# Reshaping a nanobody's contact surface on TnpV

The target is TnpV, a transposon-encoded protein from Lachnospiraceae.

Target sequence: MAGITGIQYREVDGLQYPVLEGTMSEETVMATLGKYGRMAARDLQENDPDRYGMMLLSGMLLPKMQEVQEQAETLHEEIAEKLVQAWMAQDNVNPYDTMKMTGLRTQAEMEAEEEVIREVIHQMR

Starting nanobody, the first working design, numbered sequentially along the chain: QVQLVESGGGLVQAGGSLRLSCAASESISNIISMGWFRQAPGPEREFVATILLILGRKYYRNSVKGRFTISRDNAKNTVYLQMNNMKPEDTAVYYCAASRRLSPEDPDDFKYWGQGTQVTVSS

Computed backbone of the complex, before any changes:
């Protein structure tokens, strides 16, 4: 009982959300998000500014963009690992050859990012 | 080395259908992207459709969305392009292409190419 004292709720889209403190500023939300979360938030702001504003005012922007961020990061790791494994097998690269493995990883990270933007970030549109 | 062989081209009436096939001579599991490009009279090959094999994700040129479907059959190391509701502007030489990169649309990223198959759509 005492642990619930001081928790207030807001309703957004028919759901109740806790508001434990004052709503975070936009600046604080952006500073808290990682790279993909910031991309997602900016993409939402550009393409649906009314929804962006409502989510910011309700305190739901951060948790929602963190959900998108986690999805993006999970997909990124899957793609990058699959690319490294495929290229390593194709070229018979010794996994202990640090120089070659670094090159494969760097390229895989670049290509994974491009695909994540297409599949996760831009799919919110 | 990957060697690509196209088949299934030919002459079709407008509104008709054709199915192109592309058979790879090596295991397709080592290719990251596979797809179809076409060249009408002129210098450039135009993106048509690509499948990102490691993800199963498919990309299409806007003018063919809803009419063309790319698919794969791992048991036969074959990629297909089903072309429905064909139009005279689809007339071209169609090339199968493969890449060791995630690159859905840029022909310069595709290092392996078939010989091409002629597709002609008459009015």
């Amino acid at each position: 009982m005492a642990g619930i004292t001081g928790i207030q709720y807001r309703e957004v889209d028919g759901l109740q959300y806790p508001v434990l403190e004052g709503t975070m500023s936009e600046e604080t939300v952006m500073a808290t998000l990682g790279k993909y979360g910031r991309m997602a938030a900016r993409d939402l702001q550009e393409n649906d500014p009314d929804r962006y504003g409502m989510m910011l005012l309700s305190g739901m922007l951060l948790p929602k963009m963190q959900e998108v961020q986690e999805q993006a990061e999970t997909l990124h790791e899957e793609i990058a690992e699959k690319l490294v494994q495929a290229w390593m097998a194709q070229d018979n690269v010794n996994p202990y050859d640090t120089m070659k493995m670094t090159g494969l990883r760097t390229q895989a990270e670049m290509e994974a990012e491009e695909e994540v933007i297409r599949e996760v970030i831009h799919q919110m549109r | 080395q990957v060697q690509l062989v196209e088949s299934g081209g030919g002459l079709v009436q407008a509104g008709g259908s054709l199915r192109l096939s592309c058979a790879a001579s090596e295991s397709i599991s080592n290719i990251i992207s596979m797809g179809w490009f076409r060249q009408a009279p002129g210098p450039e090959r135009e993106f048509v459709a690509t499948i990102l094999l490691i993800l199963g994700r498919k990309y299409y040129r806007n003018s063919v969305k809803g009419r063309f479907t790319i698919s794969r059959d791992n048991a036969k190391n074959t990629v297909y392009l089903q072309m429905n509701n064909m139009k005279p502007e689809d007339t071209a030489v169609y090339y199968c292409a493969a890449s060791r990169r995630l690159s859905p649309e840029d022909p310069d990223d595709f290092k392996y190419w078939g010989q091409g198959t002629q597709v002609t759509v008459s009015s």

The structures and the changes in binding described here were all computed; nothing was measured at the bench.

## Leu102→Ile

The first candidate carried the mutation Leu102→Ile in CDR3, and it was expected to be a stronger binder than the starting nanobody. Leu102 had packed against the target's Leu83, while its backbone hydrogen-bonded to Glu111. Ile102 kept both contacts and also packed along Glu111 and Glu115. The two side chains are equally greasy and equal in size, so the gain probably came from the branched shape fitting better here. Ile102 was carried forward.

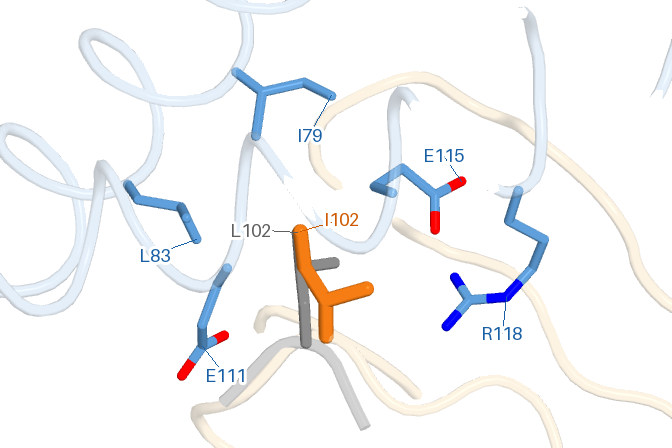
Leu102→Ile, with the old side chain in gray, the new one in orange and the target's residues, including Leu83, Glu111 and Glu115, in blue. Each close-up shows one of several predicted models, with close polar atoms joined by dashes; the description keeps to bonds found in a majority of the models.

## Ile54→Tyr / Pro104→Leu

This candidate joined Ile54→Tyr in CDR2 to Pro104→Leu in CDR3. It was predicted to bind far more weakly, so the working design stayed as it was. Ile54 had packed on the target's Lys82 and Leu83 and hydrogen-bonded to Lys82 through its backbone; Pro104 had rested on Arg118. Neither new residue could be placed with confidence. Tyrosine's bulk may have been too much beside Leu83, but the pair does not show which mutation did the harm.

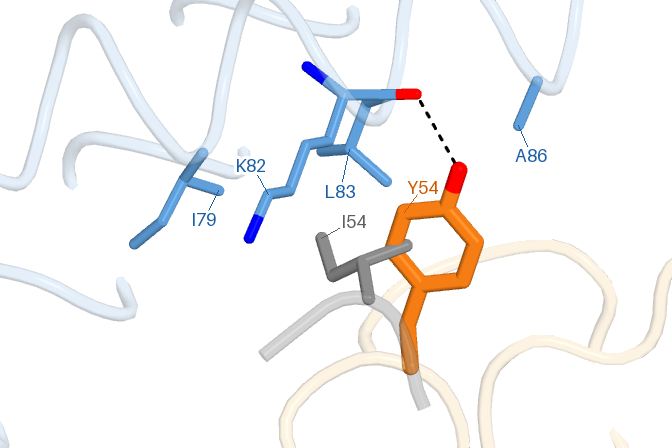
Ile54→Tyr near the target's Lys82 and Leu83.

## Ile54→Asp / Arg100→Tyr

Here Ile54→Asp was paired with Arg100→Tyr in CDR3, and the result was far inferior by the score. The working design was kept. Arg100 had packed on the target's Gln90, formed a salt bridge with Asp91 and hydrogen-bonded to Trp87 through its backbone. Tyrosine cannot make that salt bridge, and aspartate puts a charge where Ile54 had met greasy Leu83. Either could have hurt, and with no dependable model of the new contacts the two cannot be separated.

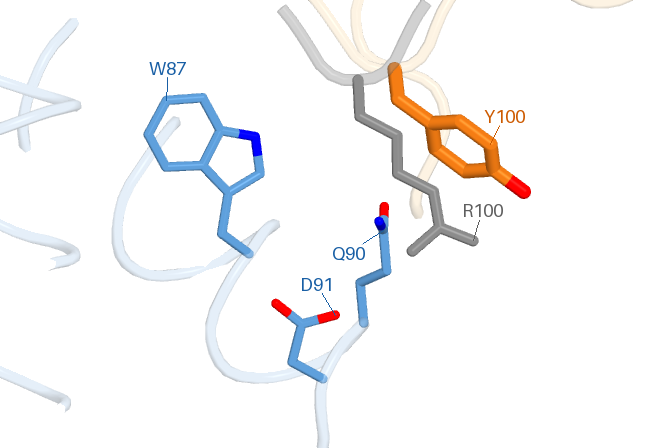
Arg100→Tyr near the target's Trp87, Gln90 and Asp91.

## Ile54→Leu

Ile54→Leu, tried alone, was also expected to be a far weaker binder, and it was not adopted. This is a striking result for so mild a mutation: leucine is as greasy as isoleucine and the same size. Ile54's contacts with the target's Lys82 and Leu83 were no longer confidently predicted. The old contacts do not fully explain the loss, though it suggests that the shape of the side chain matters here as well as its greasiness.

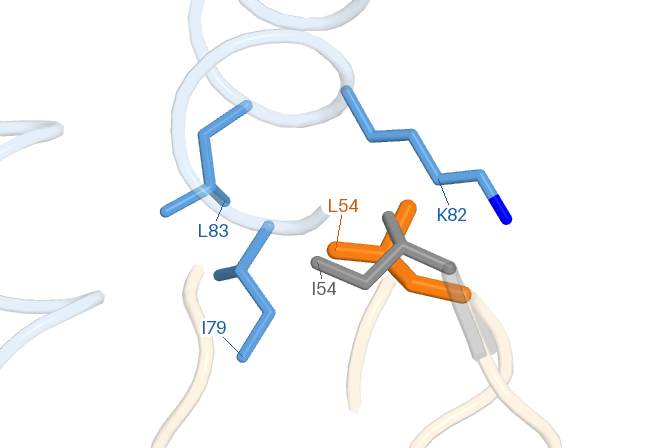
Ile54→Leu near the target's Ile79, Lys82 and Leu83.

## Leu55→Ser / Arg101→Ser

Two serines came next, Leu55→Ser in CDR2 and Arg101→Ser in CDR3. By the score this candidate was far inferior, and the working design did not change. Leu55 had packed on the target's Glu78 and Ile79, and Arg101 had both packed on Glu111 and paired with its charge. Serine is small and uncharged, so it could replace neither the greasy surface nor the salt bridge. How the loss divides between the two positions is unknown.

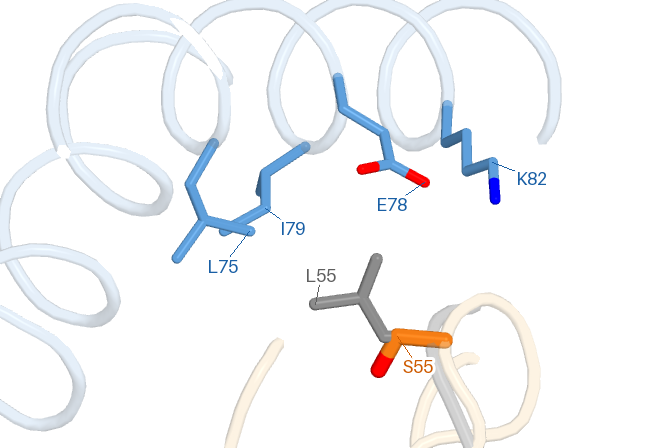
Leu55→Ser, laid onto the earlier design's pose, near the target's Glu78 and Ile79.

## Arg57→His / Tyr59→Trp

Both mutations in this candidate, Arg57→His and Tyr59→Trp, fell in CDR2. The prediction was of far weaker binding, and neither was kept. Arg57 had formed a salt bridge with the target's Glu119, and Tyr59 had hydrogen-bonded to Glu115 and Glu119 while packing on the latter. Histidine usually carries less positive charge than arginine, and tryptophan is bulkier than tyrosine. Either difference might matter, but the model gave no trustworthy placement to decide between them.

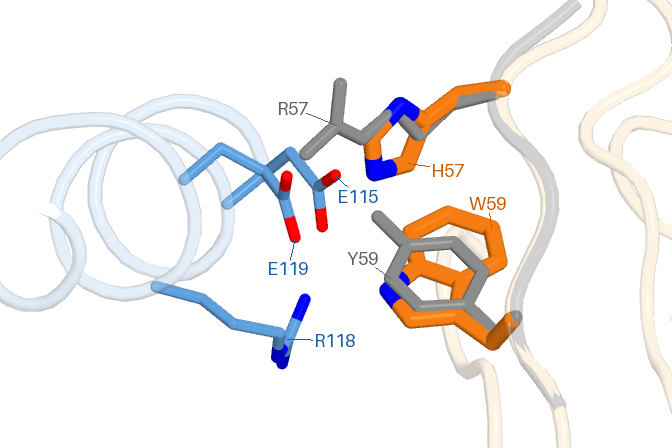
Arg57→His and Tyr59→Trp, laid onto the earlier design's pose, near the target's Glu115, Arg118 and Glu119.

## Arg57→Lys

With Arg57→Lys alone, the candidate scored about level with the working design, which was therefore retained. Lys57 kept the salt bridge to the target's Glu119 but lost the packing against it. Elsewhere, the binder's Asn30 lost its backbone hydrogen bond to Gln90. The preserved positive charge probably accounts for much of the similarity.

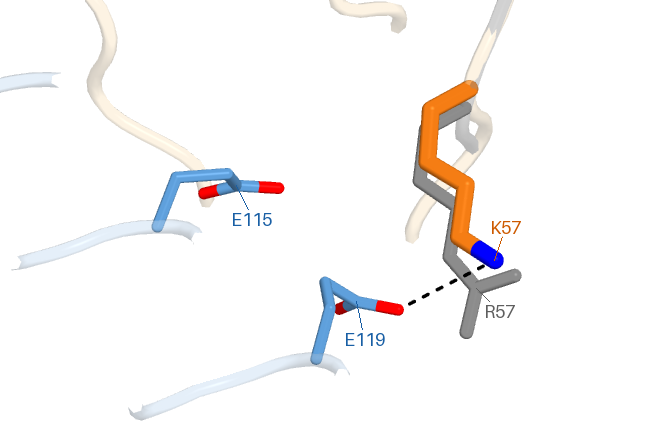
Arg57→Lys near the target's Glu115 and Glu119.

## Ile32→Asn / Ile54→Phe

This candidate combined Ile32→Asn in CDR1 with Ile54→Phe in CDR2, and it was expected to be a far weaker binder. The working design carried on unaltered. Both isoleucines had packed on the target's Leu83. Asparagine is polar and suits a greasy neighbor poorly, while phenylalanine is greasy but larger than isoleucine. Position 54 had already tolerated leucine badly, yet the share owed to Ile32→Asn remains open.

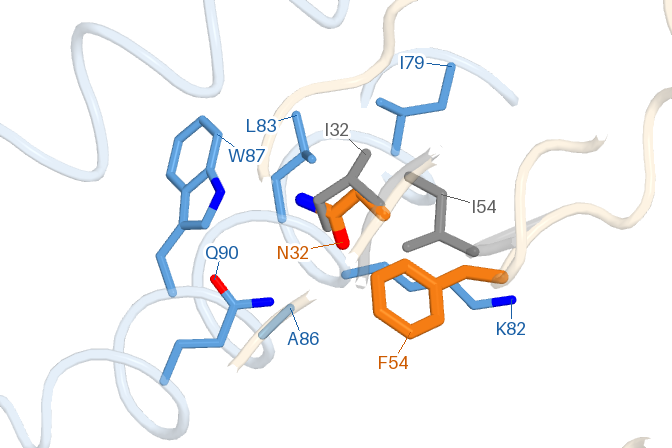
Ile32→Asn and Ile54→Phe, laid onto the earlier design's pose, near the target's Lys82, Leu83 and Trp87.

## Tyr59→Phe / Pro104→Leu

Tyr59→Phe was tested together with Pro104→Leu, and the pair proved far inferior by the score. Neither mutation was taken up. Phenylalanine lacks the hydroxyl group of tyrosine, so it could not replace the side-chain hydrogen bonds to the target's Glu115 and Glu119. Pro104 had packed on Arg118, and no reliable contact was modelled for its replacement. Whether one mutation or both caused the drop could not be told from this candidate.

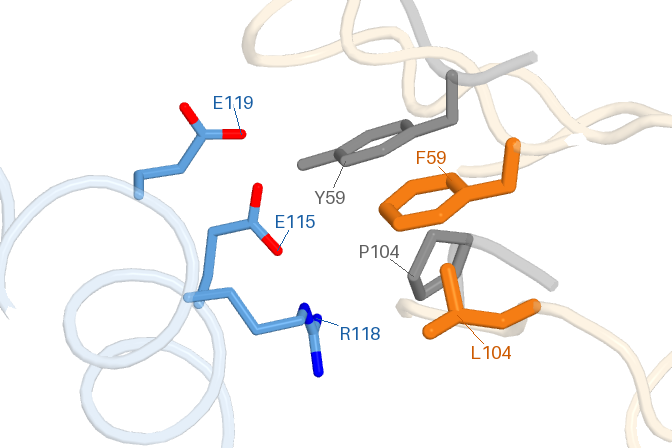
Tyr59→Phe and Pro104→Leu near the target's Glu115, Arg118 and Glu119.

## Ile32→Phe / Tyr59→Thr

Ile32→Phe and Tyr59→Thr made up the next candidate, which was predicted to be a far weaker binder. The working design stood. Phenylalanine kept position 32 greasy but made it larger, next to the target's Leu83. Threonine can still hydrogen-bond, but it has no aromatic ring and is much smaller than the tyrosine that had reached Glu115 and Glu119. Either change may have been costly.

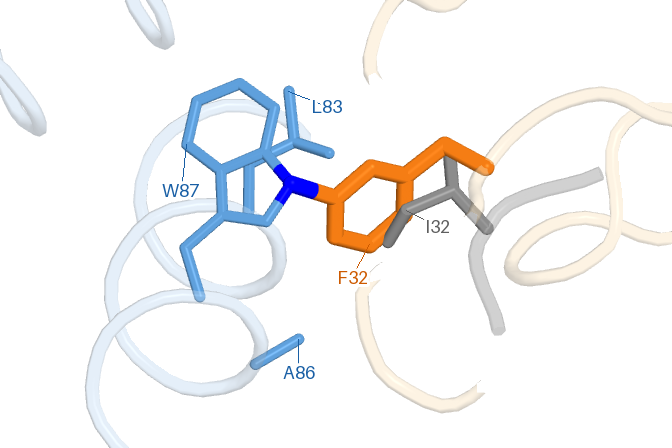
Ile32→Phe near the target's Leu83, Ala86 and Trp87.

## Arg101→His

Arg101→His, made on its own, gave a candidate far inferior by the score, and Arg101 was kept. That arginine had packed on the target's Glu111 and formed a salt bridge with it. Weaker positive charge on histidine is a likely reason for the loss, at least with Leu55 still in place.

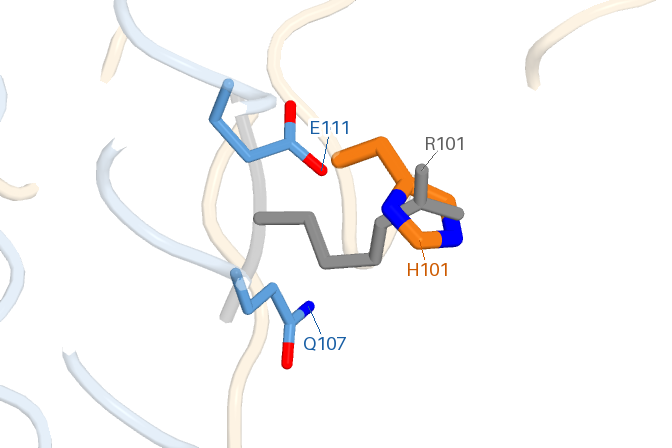
Arg101→His near the target's Gln107 and Glu111.

## Ile54→Trp / Ile102→Tyr

In this candidate Ile54→Trp accompanied Ile102→Tyr. Binding was expected to be far weaker, and both isoleucines were retained. Ile54 had packed on the target's Lys82 and Leu83, and Ile102 on Leu83, Glu111 and Glu115. Two much larger aromatic side chains probably crowded this shared surface, although their separate effects were not tested.

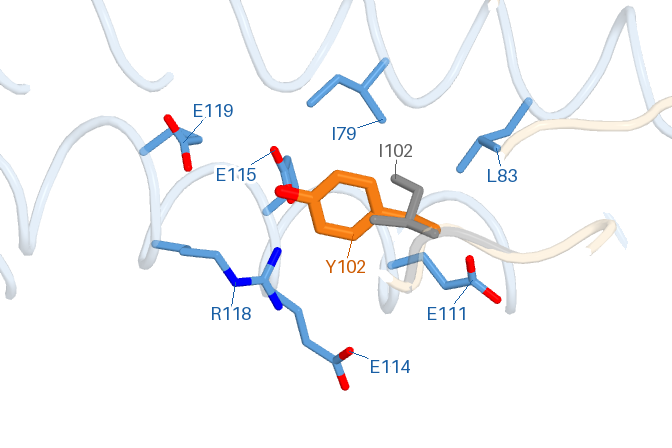
Ile102→Tyr, laid onto the earlier design's pose, near the target's Leu83, Glu111 and Glu115.

## Leu55→Ile / Arg101→His

Arg101→His returned here, this time with Leu55→Ile. The candidate was superior by the score and became the new working design, with both mutations carried forward. Ile55 still packed on the target's Glu78 and Ile79, as Leu55 had. His101 gave up the salt bridge to Glu111 but packed on it and formed a hydrogen bond with it. Since histidine alone had fared far worse, its value seems to depend on the residue at position 55. The contacts do not show how the two are linked, and Leu55→Ile was never tested alone.

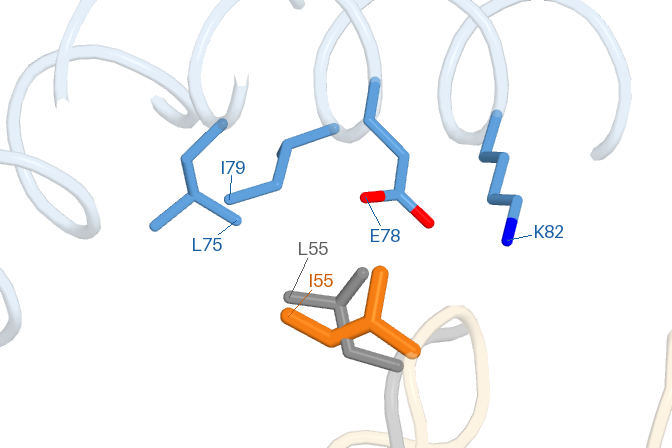
Leu55→Ile near the target's Glu78, Ile79 and Lys82.

## Tyr59→Phe

Tyr59→Phe, now alone, left the predicted binding about the same, so Tyr59 stayed. The tyrosine had hydrogen-bonded to the target's Glu115 and packed on Glu119; Phe59 made only slight contact with Glu115 and Arg118. The hydroxyl therefore seems to add little to the prediction in this design, perhaps because the aromatic ring does most of the work.

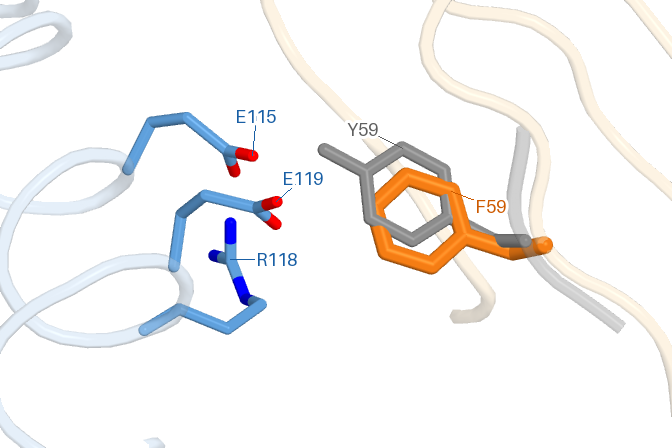
Tyr59→Phe near the target's Glu115, Arg118 and Glu119.

## Tyr59→Lys

Tyr59→Lys was expected to be a far weaker binder, and it was set aside. On paper, lysine's positive charge should suit the target's Glu115 and Glu119. That attraction evidently did not make up for what tyrosine had supplied, and the missing aromatic ring is a plausible cause.

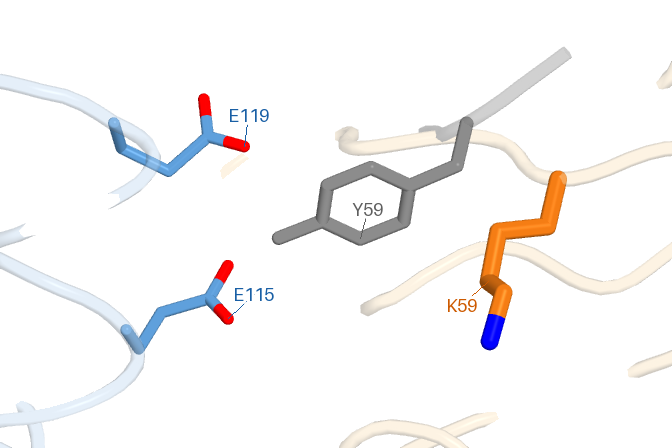
Tyr59→Lys near the target's Glu115 and Glu119.

## Ile102→Leu

Ile102→Leu reversed the first mutation, now in the newer design, and it was inferior by the score. Ile102 was kept. Leu102 held its packing on the target's Leu83 and Glu111 and its backbone hydrogen bond to Glu111, but lost the packing on Glu115. Tyr59 gained contacts with Arg118 and Glu119, which did not compensate. The result again suggests that the branched side chain fits better.

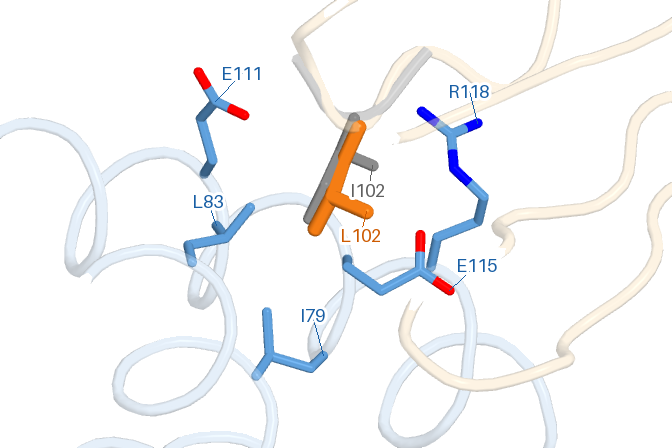
Ile102→Leu near the target's Leu83, Glu111 and Glu115.

## Arg57→Thr / Pro104→Val

The last candidate paired Arg57→Thr with Pro104→Val. It was expected to be a stronger binder and replaced the working design, bringing both mutations with it. Thr57 lost the salt bridge to the target's Glu119 and only grazed Glu115 and Glu119, while Val104 still packed on Arg118. Around them, Tyr59 now hydrogen-bonded to Glu119 and packed on Arg118, and His101 packed on Trp87. These new contacts may have repaid the lost salt bridge, but the credit cannot be divided between the two mutations.

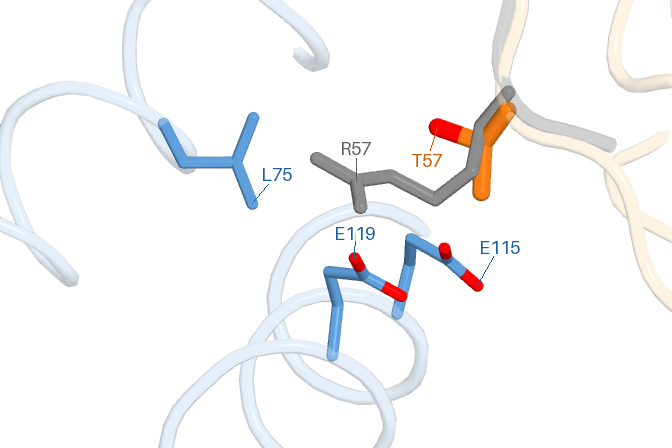
Arg57→Thr near the target's Glu115 and Glu119.

## The best design

This last working design was the best overall, and it was predicted to bind far more strongly than the starting nanobody. It carried Leu55→Ile, Arg57→Thr, Arg101→His, Leu102→Ile and Pro104→Val.

Best design: QVQLVESGGGLVQAGGSLRLSCAASESISNIISMGWFRQAPGPEREFVATILLIIGTKYYRNSVKGRFTISRDNAKNTVYLQMNNMKPEDTAVYYCAASRHISVEDPDDFKYWGQGTQVTVSS

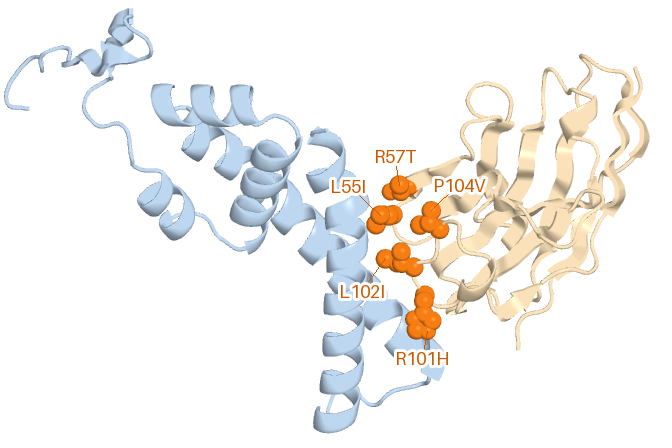
The whole final complex, with the target in pale blue, the binder in pale orange and the side chains that differ from the start as orange spheres.

## What this target wants from a binder

The predictions favor a greasy core around the target's Leu83, built from isoleucines at positions 32, 54 and 102. Position 54 was the strictest: even leucine was far worse there, and every larger or charged replacement appeared in a failing pair. At 102, isoleucine was preferred over leucine in two different designs. Position 32 is less certain, because asparagine and phenylalanine were tried only alongside other mutations.

Next to this core, position 55 favors a greasy side chain against Glu78 and Ile79. Isoleucine served well there together with His101, whereas serine appeared only in a failing pair. Position 101 needs a partner for Glu111. Arginine or histidine can fill that role, but histidine was favored only once Ile55 was present.

Toward Glu115, Arg118 and Glu119, position 59 favors an aromatic ring of about tyrosine's size. Phenylalanine alone was nearly equal, lysine was far worse, and tryptophan was never tested alone. Position 57 is more forgiving: lysine matched arginine, and threonine was accepted alongside Val104. A salt bridge to Glu119 therefore looks useful but not essential. At 104, valine kept the contact with Arg118 in a successful pair, while leucine appeared only in failing ones. Arg100 is best left alone for now, since its single replacement was tested together with a mutation at 54.

The main things to avoid are disturbing Ile54, adding bulk or polarity around Leu83, and assuming that positive charge alone will satisfy the target's glutamates. It also pays to retest a mutation after its neighbors change, as Arg101→His showed.